Designing a minibinder against an AbiEi antitoxin domain protein

The starting design is a 72-residue minibinder whose strands and loops sit against a largely loop-built surface of its target, the AbiEi antitoxin C-terminal domain-containing protein from a Deltaproteobacteria bacterium.

Target: MELGAARIEFLPHPHALRRRRAQMLGTRTVDRRGRSLRVTGPEHTLLDGFRHPDRVGGLQELVESAAGFGVLDLALLRKLLETYGEKRLWAAAGWFLERHQQGFFVPPEYLASMAPHRPAAPRYLERGRRGGKLFSRWNLIVPPALASAAEPDEA

Starting design: MKKIIVNQDAAGQNDDGSLQHIERLIIDDSNAKDYKVILTKDGNSITLYIYNKKTKKTMTLDVDVEDVLELV

A model of the two together, with the target as the first chain:
């Protein structure tokens, strides 16, 4: 069954990536019926989803789909986070990786190295949603549905 | 003449740690004398430290650079 809501939206590259000439960072070429298409890899896709969840079916869909990526290149993810330079993205990525730490084999020191990049004041993970749970490690306010499902058993 | 406009949902953090939801923040000539504002930029993030001279309390706001410059 074809998705009846297939949309193609022409979006400019984010200003941070254009300014640093990093538009191709975390992308790859795929062949589709003899055409060469450039697509974002999992790392870039994750961050773009956090930047614009409405463009990827919503934040819940993003988080659930991204949990299934299997492997994330953590060095590349960090380079993308540094290039974007948005503290909210550092917080969102850190929260996500902590939530799925065992599944992505995220070293504890990698998470510790992310925390200093968090916003100086709390940020909403999802705009337009008042309230939620504050994760102080990341200074990130997470919607209750995502917060309760993601709470790790603290080790 | 100088204006600070944050036209987005944001969480302001007060001195006591409590959060204040901000739908839109405008500081301009009409109210600027009531506030002292320190703005720091780090990459594409901006932190605003907004001191209210009447209440003597500070609210801290973290936003993206893209969200601060709106049409007035």
């Amino acid at each position: 069954m074809e998705l009846g809501a297939a949309r193609i939206e022409f979006l400019p590259h984010p200003h941070a990536l254009r300014r640093r000439r990093a538009q191709m960072l975390g992308t790859r070429t795929v062949d589709r019926r003899g055409r060469s298409l450039r697509v974002t890899g999992p790392e870039h896709t994750l961050l773009d989803g956090f930047r614009h969840p409405d463009r990827v079916g919503g934040l819940q869909e993003l988080v659930e789909s991204a949990a299934g990526f299997g492997v994330l290149d953590l060095a590349l993810l960090r380079k993308l986070l540094e290039t974007y330079g948005e503290k909210r993205l550092w917080a969102a990525a850190g929260w996500f990786l902590e939530r799925h730490q065992q599944g992505f084999f995220v070293p504890p020191e990698y998470l510790a190295s992310m925390a200093p990049h968090r916003p100086a004041a709390p940020r909403y993970l999802e705009r337009g949603r008042r309230g939620g749970k504050l994760f102080s490690r990341w200074n990130l306010i997470v919607p209750p549905a995502l917060a309760s499902a993601a709470e790790p058993d603290e080790a | 003449m100088k204006k600070i406009i944050v036209n987005q949902d944001a969480a302001g953090q007060n001195d006591d740690g409590s959060l204040q939801h901000i739908e839109r923040l405008i500081i301009d000539d009409s109210n600027a004398k009531d506030y002292k504002v320190i703005l720091t930029k780090d990459g594409n993030s901006i932190t605003l430290y907004i001191y209210n001279k009447k209440t003597k309390k500070t609210m801290t706001l973290d936003v993206d650079v893209e969200d601060v410059l709106e049409l007035v």

The binder's A11, Q13, L19, H21 and T60 lie on a patch formed by the target's A121, P122, Y124 and I141. Around it, acidic binder residues pair with the target's K87, R123, R127 and R130.

All structures, and the effect of every change, are inferred from computation rather than measured. Each design is made from, and compared with, the best one so far, called the template.

1. Suppose Q13→H, D64→S and E66→Q were present. Binder Q13 rests on target P122, D64 pairs with target R123 and R127, and E66 with target R51. Would the predicted binding be poorer? Prediction: Yes, far poorer. No reliable binding arrangement emerges. Lost salt bridges are a plausible cause, though the three changes cannot be separated.

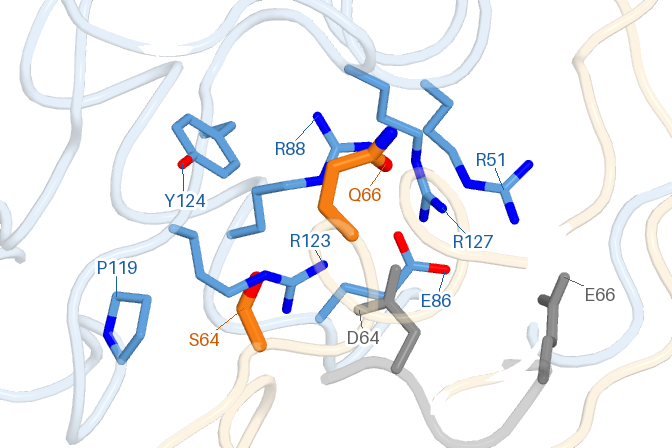
D64→S and E66→Q overlaid on the template's pose near target R51, R123 and R127, with old side chains gray, new ones orange and target residues blue. In every panel, a dashed line is a polar contact in that particular model; a bond that most other predictions lack is treated as absent in the text.

2. Binder V63, on a strand, only grazes target R123. Is the V63→E design predicted to bind more strongly than the template? Prediction: No, more weakly. Its placement becomes uncertain, which so slight a contact does not explain.

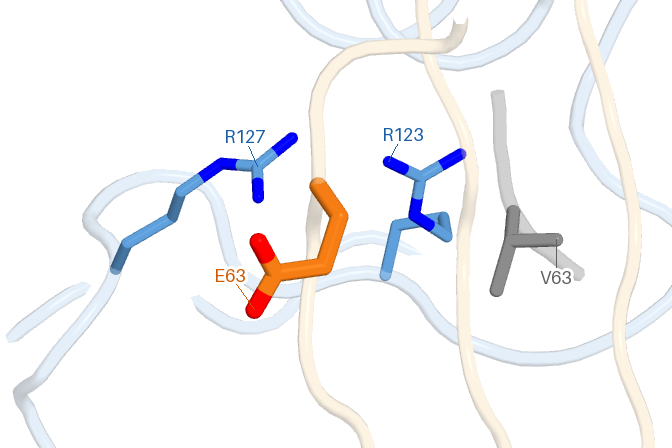
V63→E overlaid near target R123 and R127.

3. Binder D9 and S45 hydrogen-bond to the backbone of target G128 and K87 respectively, and D67 pairs with target R127. Would you expect tighter or looser binding from D9→E, S45→R and D67→E? Prediction: Far looser, with no dependable fit. All three side chains grow longer, which may upset closely spaced polar contacts.

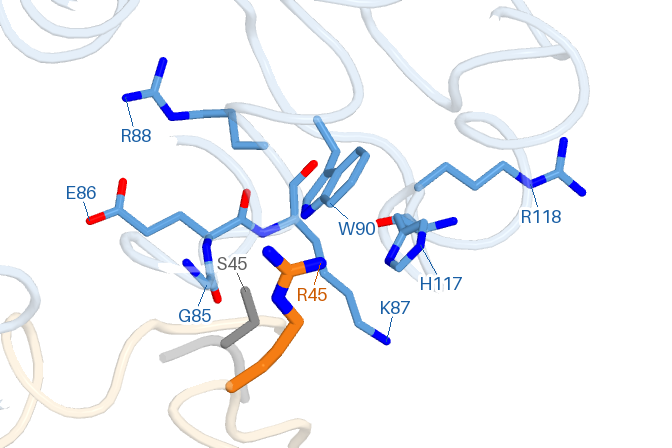
S45→R overlaid near target E86, K87 and R88.

4. Binder D42 lies against target K87 and forms a salt bridge with it. Does D42→N make a better predicted binder? Prediction: No, a far worse one. The binder has no clear position on the target. Asparagine keeps aspartate's size but drops its charge, so the charge probably matters here.

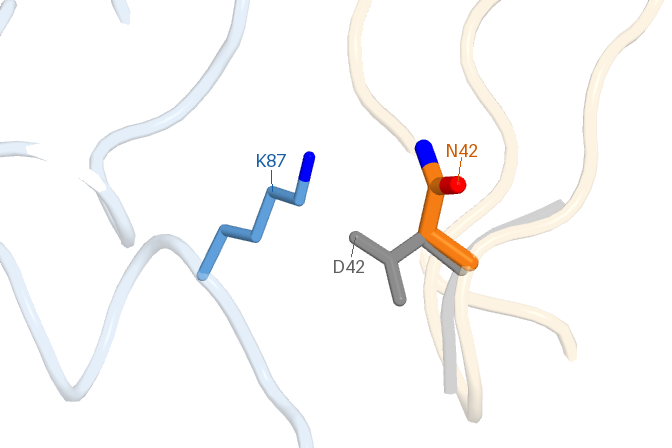
D42→N overlaid beside target K87.

5. Binder L19 reaches from a strand to target P122 and I141. Gain, loss or no change in predicted binding from L19→I? Prediction: Gain. Isoleucine touches the same residues, while binder D62 loses contact with target A121. The contacts offer no clear reason, though a side chain branched near the backbone often suits a strand. This design becomes the template.

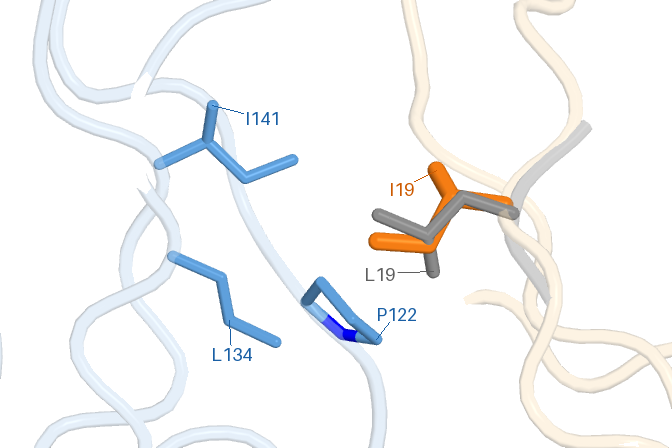
L19→I with target P122, L134 and I141.

6. Suppose Q8→R were present, in a binder loop where Q8 now only brushes target R123 and R127. Would the predicted binding be poorer? Prediction: No, about as good as before. Arginine lies against target R127, where repulsion between like charges may cancel the added contact. The template keeps Q8.

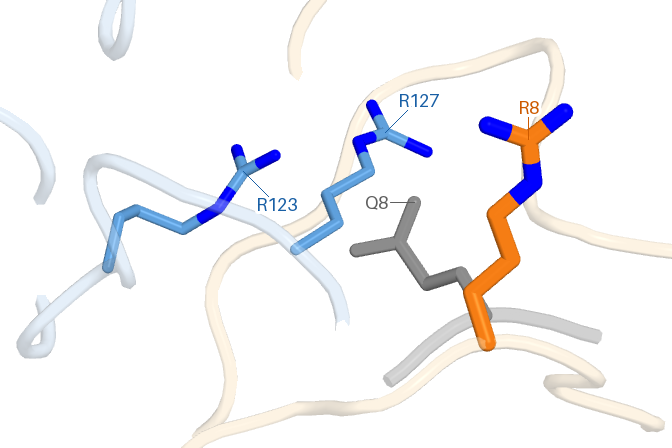
Q8→R with target R123 and R127.

7. Binder S45 touches target K87 and hydrogen-bonds to its backbone. Is the S45→A design predicted to bind more strongly than the template? Prediction: No, more weakly. Alanine still touches target K87 but lacks the hydroxyl for that bond, and binder D9 loses its bond to target G128. The hydroxyl likely helps seat the binder.

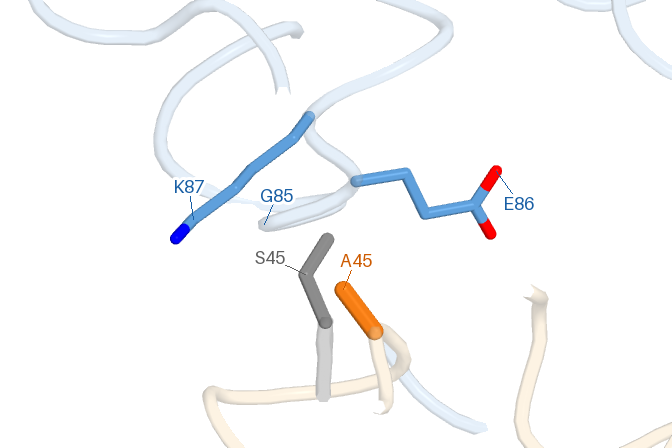
S45→A with target G85, E86 and K87.

8. Binder E23, in a loop, has no lasting target contact in this template. Would you expect E23→Q to tighten or loosen binding? Prediction: Neither; it binds about as well. Glutamine hydrogen-bonds to target R130, but binder D9 loses its bond to target G128, perhaps an even trade. The template keeps E23.

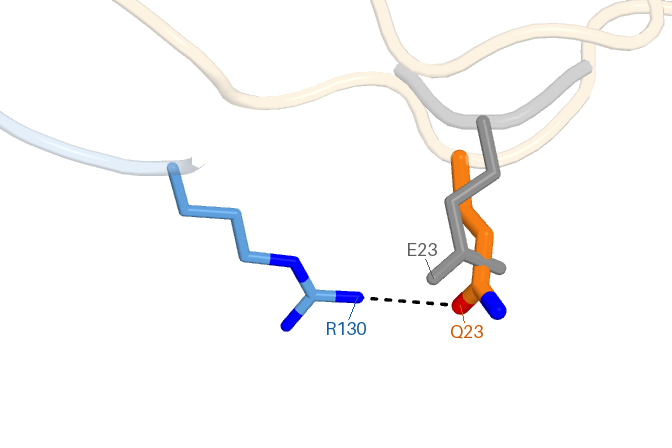
E23→Q with target R130.

9. Binder Q8 skims target R123 and R127, D64 pairs with both, and D42 pairs with target K87. Do Q8→E, D42→W and D64→H make a better predicted binder? Prediction: No, a far worse one. No convincing complex forms. Given design 4, losing the charge at binder position 42 could be enough, though the other changes may contribute.

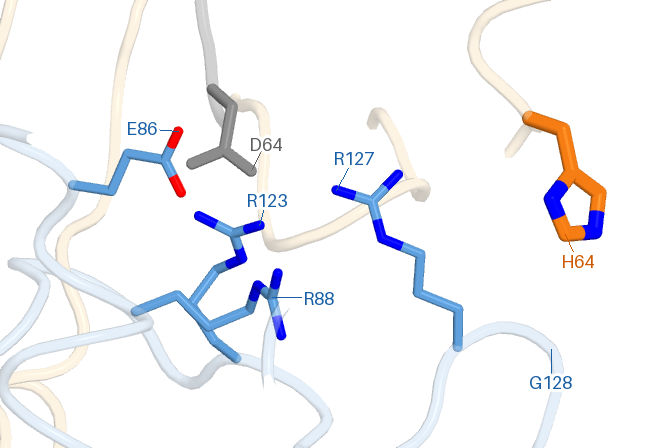
D64→H overlaid near target E86, R123 and R127.

10. Binder D64 bridges target R123 and R127, but also sits near the like-charged target E86. Gain, loss or no change in predicted binding from D64→Y? Prediction: Loss. Tyrosine lies against target R88, R123 and R127 and hydrogen-bonds to R88. These contacts apparently cannot replace a negative charge among arginines.

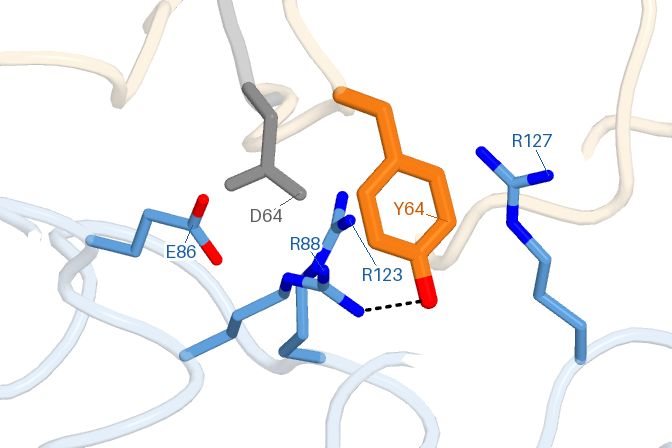
D64→Y with target E86, R88, R123 and R127.

11. Suppose I19→Q were present, where binder I19 rests on target P122 and I141. Would the predicted binding be poorer? Prediction: Yes, far poorer, with no settled placement. A polar amide probably suits this nonpolar patch much less than leucine or isoleucine does.

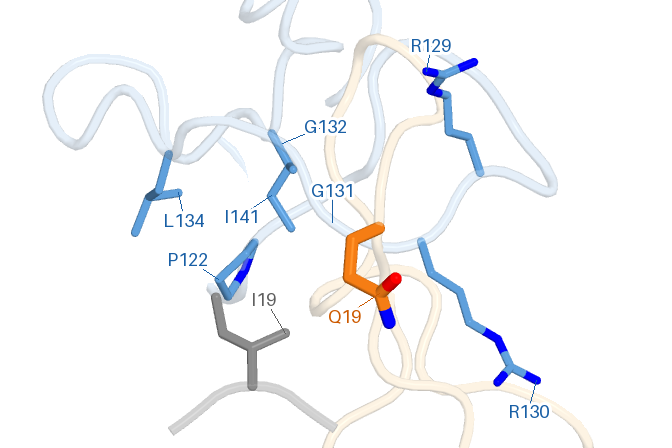
I19→Q overlaid near target P122, L134 and I141.

12. Binder D9, in a loop, hydrogen-bonds to the backbone of target G128. Does D9→P make a better predicted binder? Prediction: Yes, it does. Proline rests against target G128, and binder D62 regains contact with target A121. The ring may stiffen the loop enough to outweigh the lost bond. P9 joins the template.

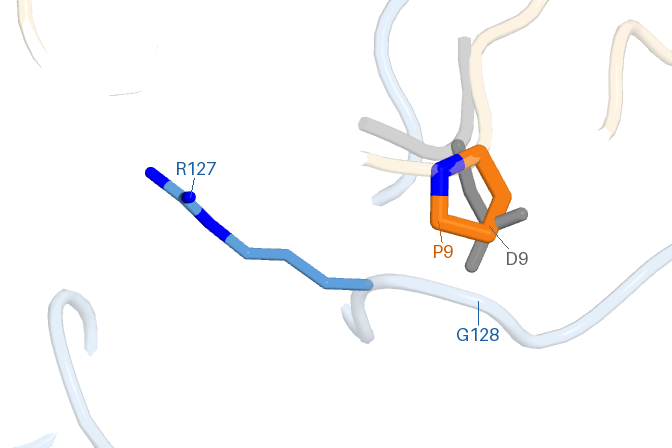
D9→P with target R127 and G128.

13. Binder Q8 grazes target R127, A11 lies on target P122 and Y124, and R24 has no steady partner on the target. Gain, loss or no change in predicted binding from Q8→E, A11→P and R24→K? Prediction: A large loss. The binder cannot be placed reliably, and the earlier contacts do not reveal why.

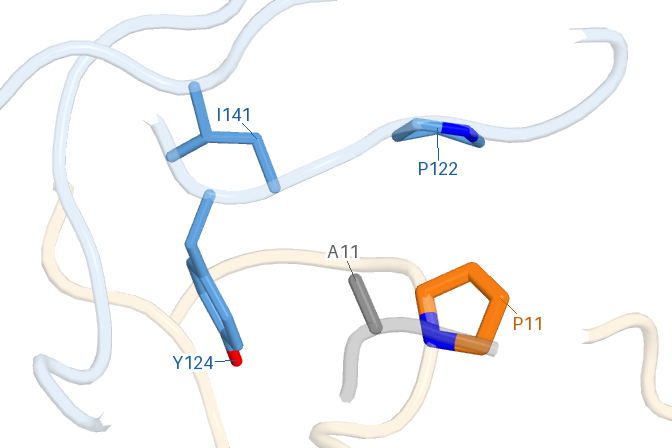
A11→P overlaid near target P122, Y124 and I141.

14. Suppose A10→I, A11→P and T60→I were present. Binder A10 just reaches target Y124, A11 lies on target P122 and Y124, and T60 on target A121. Would the predicted binding be poorer? Prediction: No, better. P11 adds contacts with target R123 and I141, I10 and I60 keep the old partners, and binder Q8 hydrogen-bonds to target R127. Broader nonpolar contact may help, though no single change can be credited. P11 is evidently tolerated here, so design 13 likely suffers from its other changes or their combination with it. I10, P11 and I60 all enter the template.

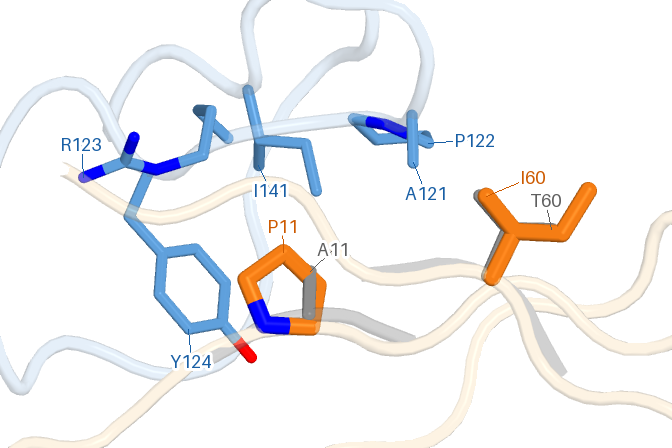
A11→P and T60→I with target A121, P122, R123, Y124 and I141.

15. Binder I10 brushes target Y124, D42 pairs with target K87, and D62 touches target P119 and pairs with R123. Is a design with I10→V, D42→S and D62→E predicted to bind more strongly than the template? Prediction: No, far more weakly, with no trustworthy fit. Binder position 42 again loses its charge, a likely cause, and the longer acid at 62 may also fit poorly.

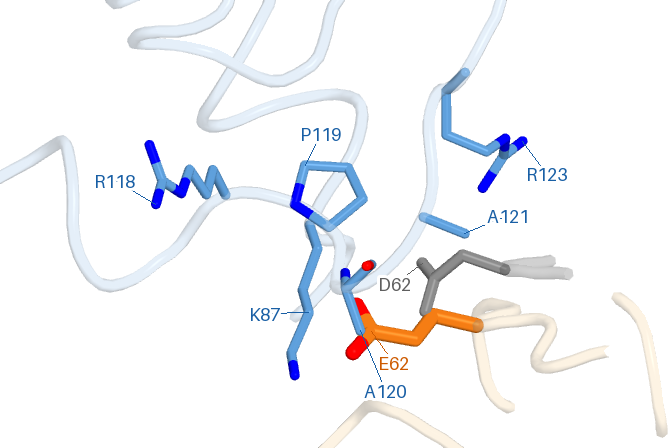
D62→E overlaid near target P119, A121 and R123.

16. Binder I19 sits on target P122 and I141, E23 hardly reaches target R130, and E66 pairs with target R51. Would you expect tighter or looser binding from I19→K, E23→D and E66→T? Prediction: Far looser. No clear arrangement emerges. A charged lysine on the nonpolar patch is the chief suspect, in line with design 11, but it is not tested alone.

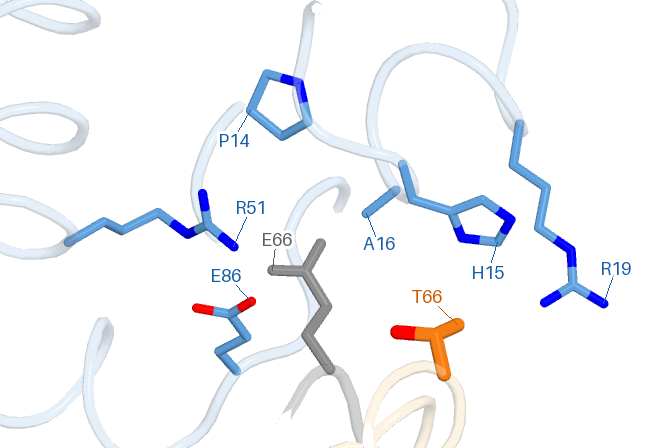
E66→T overlaid near target H15, R19, R51 and E86.

17. Binder Q13 rests on target P122, while E23 and L61 only skim target R130 and A121 respectively. Do Q13→L, E23→D and L61→Y make a better predicted binder? Prediction: Yes, they do. L13 lies on target A121, D23 forms a salt bridge with target R130, and Y61 stays marginal. Elsewhere, binder I19 shifts from target I141 to L134, Q8 trades its hydrogen bond for contact with target R127 and G128, and H21 leaves target R130. The new ion pair and nonpolar contact may both help. All three changes enter the template.

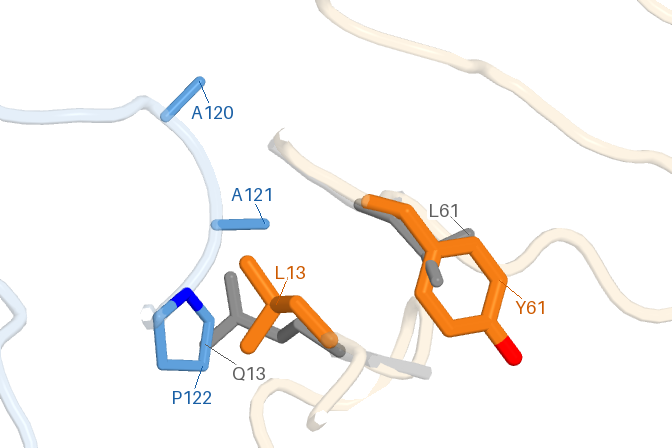
Q13→L and L61→Y near target A120, A121 and P122, with the old binder overlaid on the new pose.

18. The backbone of binder I22 hydrogen-bonds to target R130, D42 pairs with target K87, and E66 now pairs with target R19. Gain, loss or no change in predicted binding from I22→T, D42→P and E66→N? Prediction: A large loss, leaving the placement uncertain. Removing both acids probably hurts, and proline may also distort its strand.

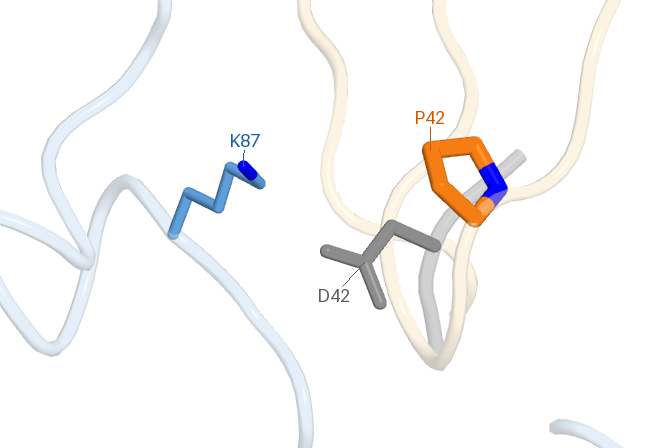
D42→P overlaid beside target K87.

19. Suppose D23→E were present, lengthening the binder side chain that pairs with target R130. Would the predicted binding be poorer? Prediction: Yes, poorer. The salt bridge survives, but binder L13 leaves target A121, and I22 and S45 lose hydrogen bonds to target R130 and G85. Binder N44 and E66 gain polar contacts with target H15 and R51, while D64 nears the like-charged target E86. The shorter aspartate seems to seat the whole binder better, and it stays.

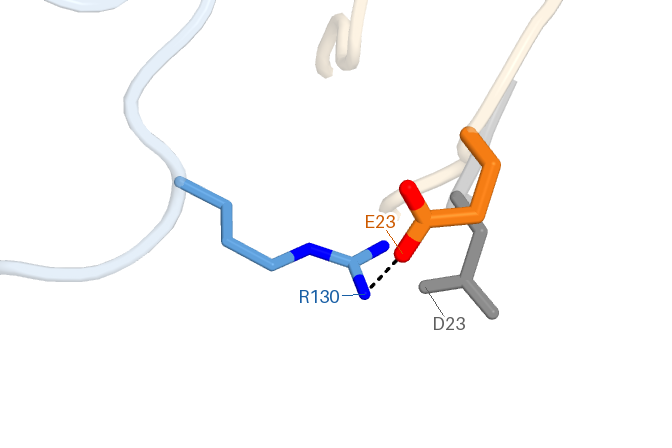
D23→E with target R130.

The best overall is design 17, which carries D9→P, A10→I, A11→P, Q13→L, L19→I, E23→D, T60→I and L61→Y. It is predicted to bind far better than the starting design, with a confidently modelled interface.

Final design: MKKIIVNQPIPGLNDDGSIQHIDRLIIDDSNAKDYKVILTKDGNSITLYIYNKKTKKTMIYDVDVEDVLELV

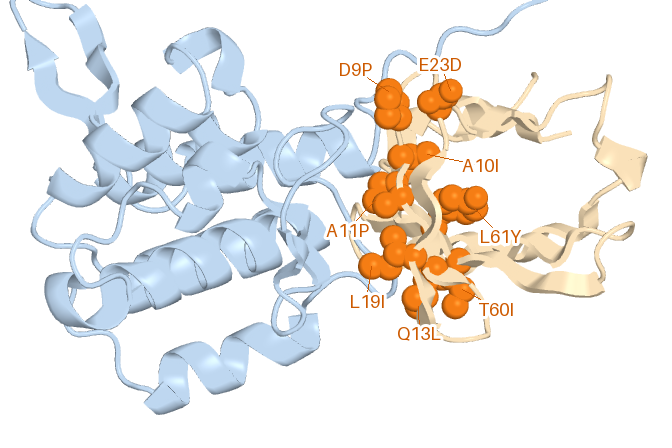
The final complex, with the target pale blue, the binder pale orange and side chains that differ from the start as orange spheres.

The predictions favor a binder that covers the target's nonpolar patch and meets the surrounding basic residues with acids. Single changes support aspartate at binder position 42 for target K87, at 64 for target R123 and R127, and at 23 for target R130. They also support isoleucine at 19 against target P122, serine at 45 for the backbone of target K87, and proline at 9 against target G128. Binder P11, L13 and I60 cover the surface around target A121 and P122, but are supported only as parts of combined changes.

The predictions argue against removing the charge at binder position 42 or 64, putting a polar residue at 19, dropping the hydroxyl at 45, lengthening the acid at 23 or adding one at 63.